Substitutions in a minibinder against Mucilaginibacter DinB

The target was the damage-inducible protein DinB from Mucilaginibacter.

Target sequence: MMKNYFIRLFNYDAHANRQMNGLIAQFGGLEKSRGWMAHLLAAQQIWLLRCKNLPAPGVPLWPDNSTEEMTGFITANHADWLSYLETLQPQNFDRVITYKTLKGDGFENTLSDILAHVINHGTHHRAQIGQHLKQAGATLPANDYILYVRDLEKTTS

Starting binder sequence: STSGMTPAERRRRKEELLRERAAVERRLNALDAEMYRIRERYAAALARGASPSSPEARRIMAEHRRVFARFDRAMDELKEVYKKLFDFMAV

Computed backbone of the complex, before any changes:
């Protein structure tokens, strides 16, 4: 079912974000990695508001968040996305969401494509953050989605 | 800003920015691969018995630092492209 599949993907997203934010905190002073994590989380907030047909005034795209603040935002974003997903019926995943940029340009996408985009956007920027951290000397965790799924199967068997 | 642009001009500007983003991303990937090769050379030097403080090891790591500085600047460039794209698309 699409609902349960996306719930699992958003659980993975939160898990991976916590791992990456922890590395950013450990390696302190890598302001660019911190900035990209903040951007990742801000984009999640904006997309959720768009899915709810709510305005997103005042959500900064590049907030200057500390890693401590981002720990809270990871948890809040995850809870908010799960709460939204729980409201959905099967037919809702094919509905078209209409939204605008700040300049008023209009776009339409299915809800399922938007959900996939939010997950892919997170993975893309975590990869950028990971490149920066690795080159600064960090050892990256094995955080592939398929490994996360394998760990879930161990805990549910 | 897209103020005063025709729809066709906005589409062309968006496409230009998307190409710029792709070019910066390709450069980031190339720099990452270059740093990987430098780390391989460093590991090979240590395997031959060079100490981390040897002139050879220090020169290799100085090379790595220079490439990392280019990577770091490309991350700034990527951020600026994303800021410009915000006017045309969701993030």

All structures and outcomes described here were predicted by computation, and none was measured experimentally.

The first variant carried A90P, in the binder's C-terminal loop. No contacts could be assigned to A90 because the starting design had no reliable placement on the target. When A90P was modeled, the complex was greatly stabilized, and this variant became the parent sequence. P90 lay against target W47, Y99 and F107, suggesting that its ring stiffened the loop while offering a nonpolar surface to these aromatic residues.

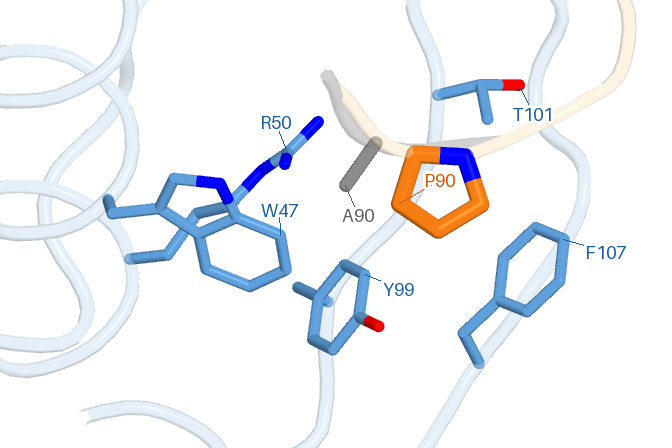
A90P with target W47, R50, Y99, T101 and F107, showing the old side chain in gray, the new one in orange and target residues in blue. Only one of the repeated predictions is pictured each time, with dashes for its possible hydrogen bonds; some don't hold up in repeat predictions, and the text doesn't count them.

D76Q replaced an aspartate in binder helix 2 that rested against target K32 and formed a salt bridge with it. Predicted binding showed a large loss relative to the parent sequence. The variant could not be placed reliably, possibly because neutral glutamine could not maintain the charge pairing.

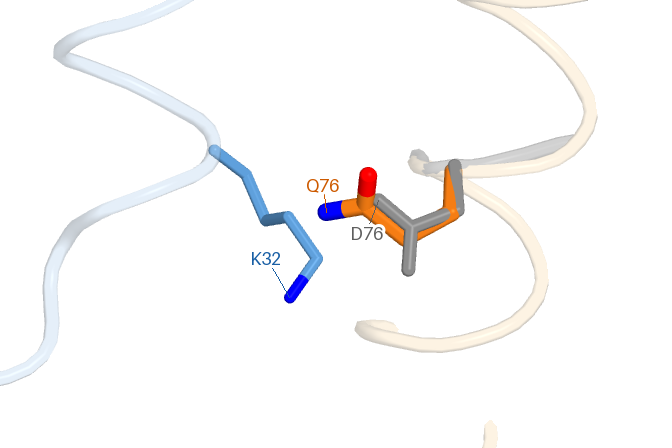
D76Q overlaid on the parent pose, with target K32.

D76S put a small hydroxyl side chain in place of the same partner of target K32. This pushed predicted binding downward. The binder adopted a different pose, in which S76 only grazed target L54. Both neutral replacements thus pointed to a role for the negative charge in positioning helix 2.

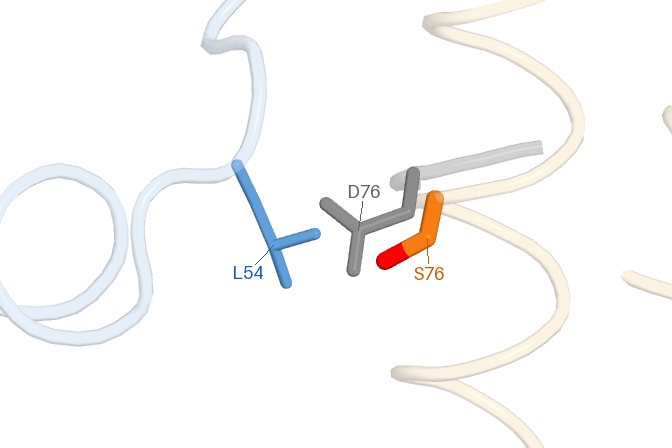
D76S with target L54, the parent binder overlaid on the variant's pose.

F68I altered a helix 2 residue that contacted target H132, Q135 and A136. In the model, the complex was destabilized. I68 retained only Q135, and although binder F71 also reached that residue, binder D72 lost its salt bridge to target K32 and binder M75 lost contact with target H132. The smaller, branched side chain probably covered this patch less well than the ring.

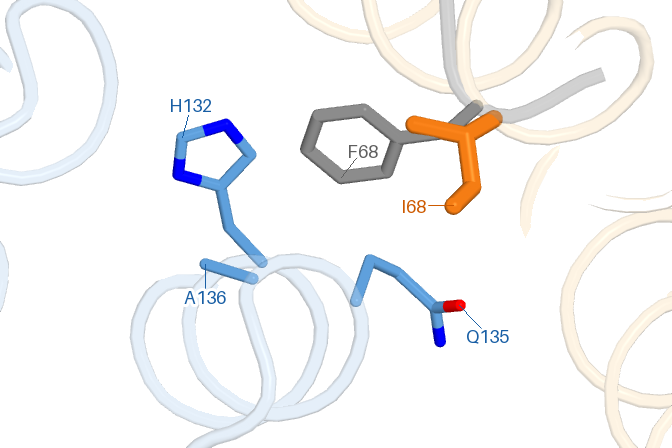
F68I with target H132, Q135 and A136.

P90Q exchanged the loop proline that sat against target W47, Y99 and F107. The computed result was a large loss of binding relative to the parent sequence. As with alanine, no dependable binding pose emerged, consistent with a need for proline's rigidity, its nonpolar ring or both.

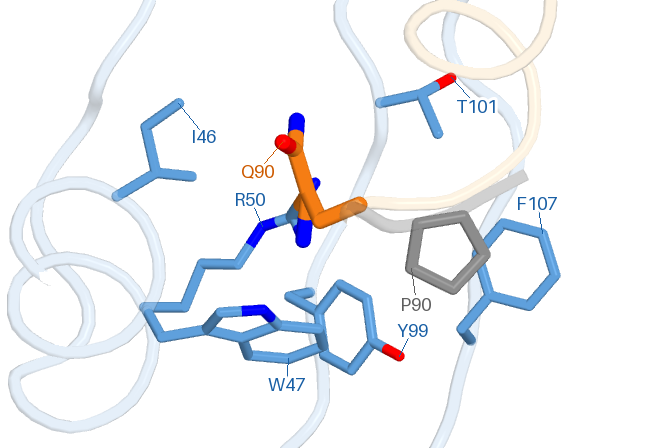
P90Q with target I46, W47, R50, Y99, T101 and F107.

D32H changed a residue in binder helix 1 that hydrogen-bonded to target Q135. The substitution drove predicted binding sharply downward. The binder's placement became uncertain, perhaps because the bulkier ring could not reproduce the hydrogen-bond geometry or the charge of the carboxylate.

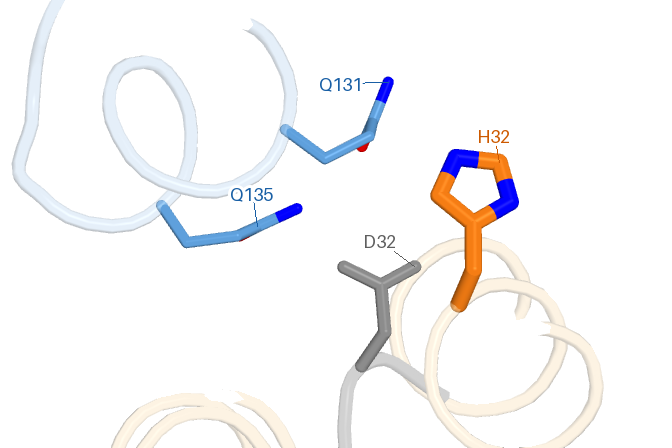
D32H with target Q131 and Q135.

K79R altered a helix 2 lysine lying against target W36 and W62. When it was modeled, the complex was essentially unaffected, and the substitution was not retained. R79 touched the same tryptophans, suggesting that either long, positively charged side chain could lie along their rings.

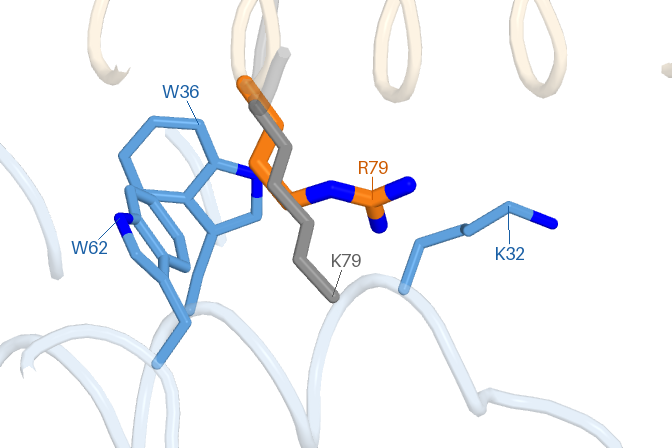
K79R with target K32, W36 and W62.

F68V placed valine at the binder position that contacted target H132, Q135 and A136. Predicted binding fell far below that of the parent sequence. The variant had no well-defined position on the target. Valine is smaller still than isoleucine and presumably left more of this surface uncovered.

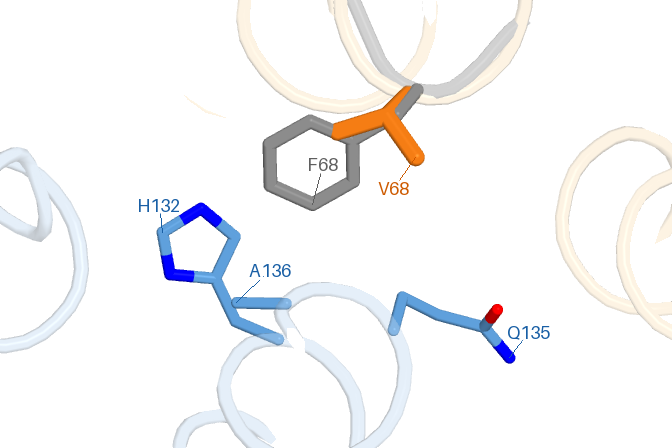
F68V overlaid on the parent pose, with target H132, Q135 and A136.

F86Y added a hydroxyl to a helix 2 ring that contacted target H39, L61 and W62. This moved predicted binding upward, and A90P+F86Y became the parent sequence. Y86 preserved those contacts and formed a hydrogen bond to target H39. The gain probably came from adding a polar interaction without giving up aromatic packing.

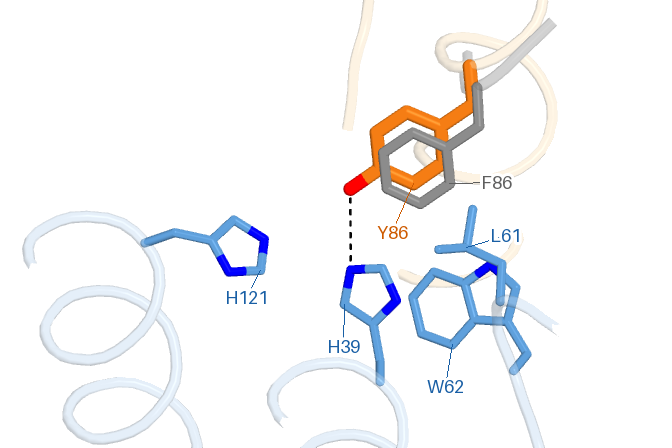
F86Y with target H39, L61, W62 and H121.

V91W enlarged the binder's terminal residue, which touched target A43 and L61 and made a backbone hydrogen bond to target H117. The modeled complex was destabilized. W91 instead lay against target H39, with a backbone hydrogen bond to target W47. Binder Y86 lost both its packing and its hydrogen bond with H39, and binder P90 lost contact with W47, so the indole appeared to displace its neighbors from their partners.

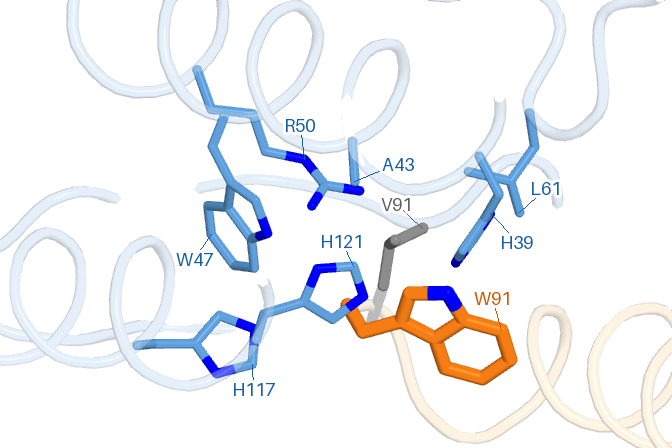
V91W with target H39, A43, W47, R50, L61, H117 and H121.

R39T removed a helix 1 arginine that hydrogen-bonded to target Q135 but sat near the positive charge of target K134. Predicted binding was about level with the parent sequence, which was kept. T39 made no persistent target contact, and relief of charge repulsion may have offset the lost hydrogen bond.

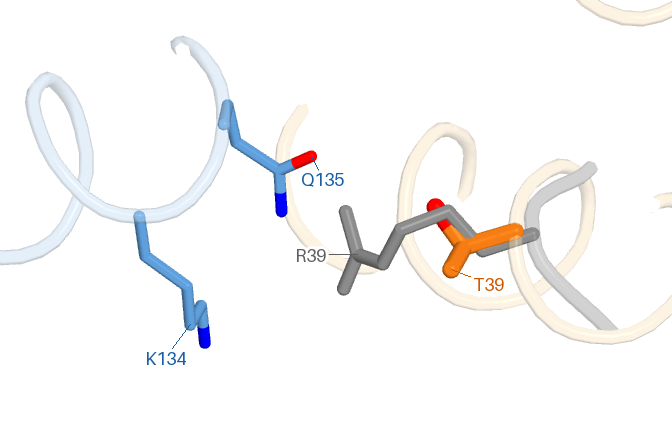
R39T with target K134 and Q135.

V91M replaced the terminal valine, which contacted target A43, L61 and H117, with a longer, flexible side chain. Predicted binding hardly moved, and valine was retained. M91 kept the contact with L61 and the backbone hydrogen bond to H117 while trading A43 for target I46, apparently an even exchange of nonpolar surface.

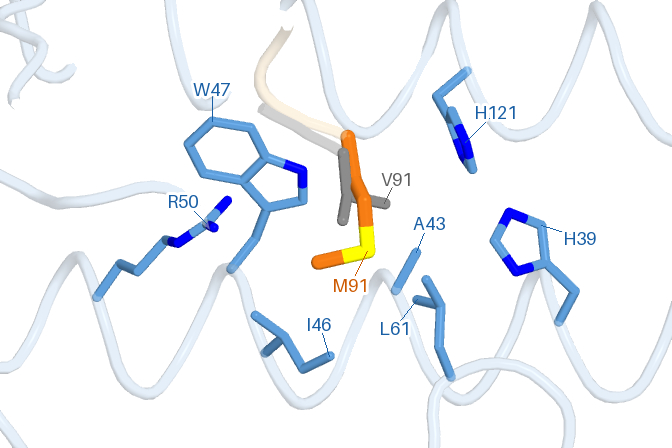
V91M with target H39, A43, I46, W47, R50, L61 and H121.

R39N substituted a neutral amide for the arginine that lay near target K134 and bonded to target Q135. When this was modeled, the complex was about as stable as before, and the parent sequence stood. N39 kept the hydrogen bond to Q135 without the positive charge, suggesting that repulsion from K134 had cost little.

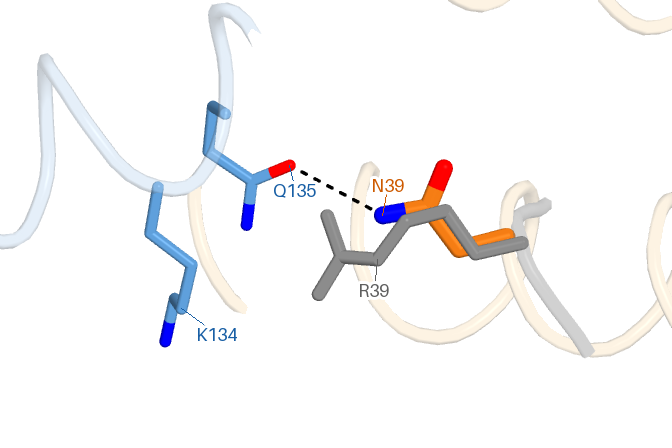
R39N with target K134 and Q135.

F68Y added a hydroxyl to the binder ring that covered target H132, Q135 and A136. The prediction was a loss of binding relative to the parent sequence. Y68 hydrogen-bonded to H132 but remained packed only against Q135, which binder F71 now also touched. Binder M75 and K79 lost their contacts with target K32 and W36, respectively. Accommodating the hydroxyl may have shifted helix 2, costing more than the new bond returned.

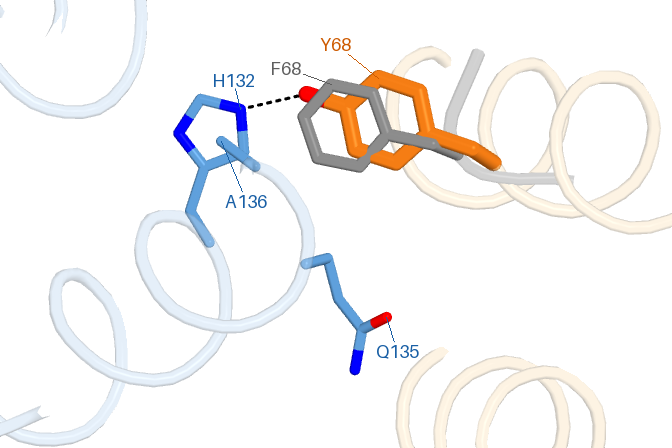
F68Y with target H132, Q135 and A136.

R39K kept the positive charge of the arginine that bonded to target Q135 beside target K134. It pushed predicted binding upward, making A90P+F86Y+R39K the parent sequence. K39 hydrogen-bonded to the backbone of K134, while binder D72 lost its salt bridge to target K32. The backbone bond, absent with arginine, threonine and asparagine, may have helped, but the contacts did not fully explain the gain.

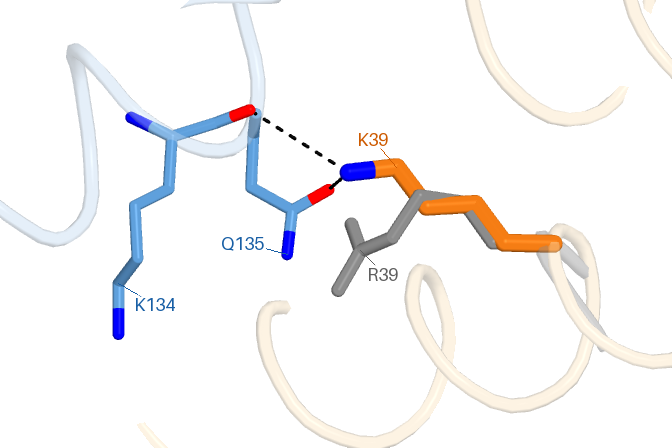
R39K with target K134 and Q135.

Y36D replaced a helix 1 tyrosine that hydrogen-bonded to target K134. When it was modeled, the complex was stabilized, and the substitution was carried forward. D36 formed a salt bridge with K134 and a hydrogen bond to target Q135. Binder D32 also gained a salt bridge to K134, and binder E25 gained hydrogen bonds to target H124 and Q128. A short acidic side chain probably complemented the lysine and let helix 1 settle closer to the target.

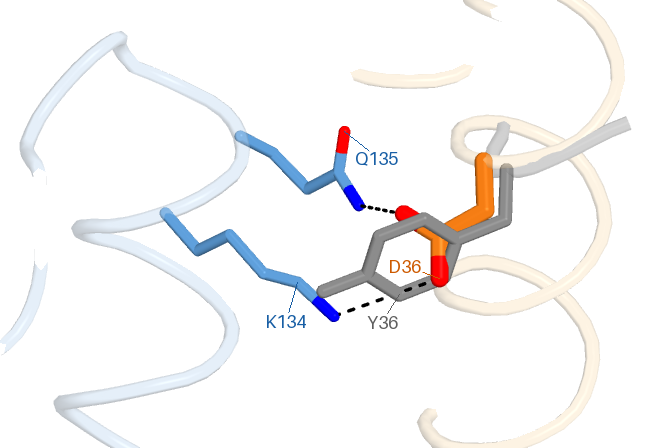
Y36D with target K134 and Q135.

The best design overall was Y36D+R39K+F86Y+A90P. It had a confidently modeled interface and far better predicted binding than the starting design.

Final binder sequence: STSGMTPAERRRRKEELLRERAAVERRLNALDAEMDRIKERYAAALARGASPSSPEARRIMAEHRRVFARFDRAMDELKEVYKKLYDFMPV

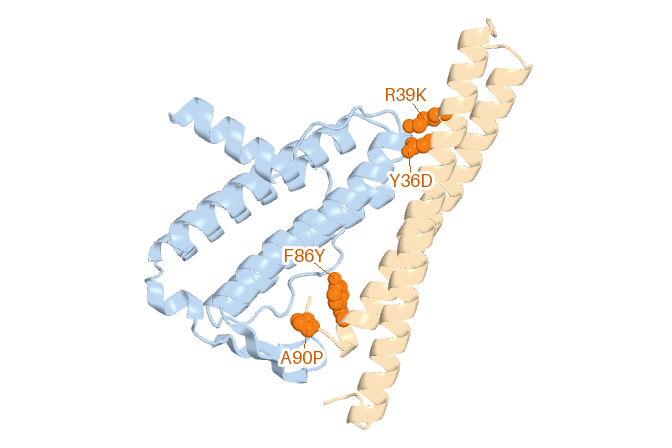
The whole final complex, with the target in pale blue, the binder in pale orange and side chains that differ from the start as orange spheres.

Taken together, the predictions favored a binder whose C-terminal end fitted the target's aromatic and nonpolar surface. This meant proline at binder position 90 against target W47, Y99 and F107, tyrosine at 86 to pack and hydrogen-bond at target H39, and a nonpolar residue of moderate size, valine or methionine, at 91. Along helix 2, they favored phenylalanine at 68 against target H132, Q135 and A136 and aspartate at 76 opposite target K32, while either lysine or arginine served at 79 against target W36 and W62. On helix 1, they favored aspartates at 32 and 36 around target K134 and Q135, together with lysine at 39, which hydrogen-bonded to Q135 in the final model.

The predictions argued against replacing binder P90 with alanine or glutamine, neutralizing D76, placing histidine at 32 or crowding position 91 with tryptophan. Binder position 68 tolerated neither smaller branched side chains nor tyrosine. An added hydroxyl was favored where the existing packing survived, as at 86, and disfavored where packing was lost, as at 68.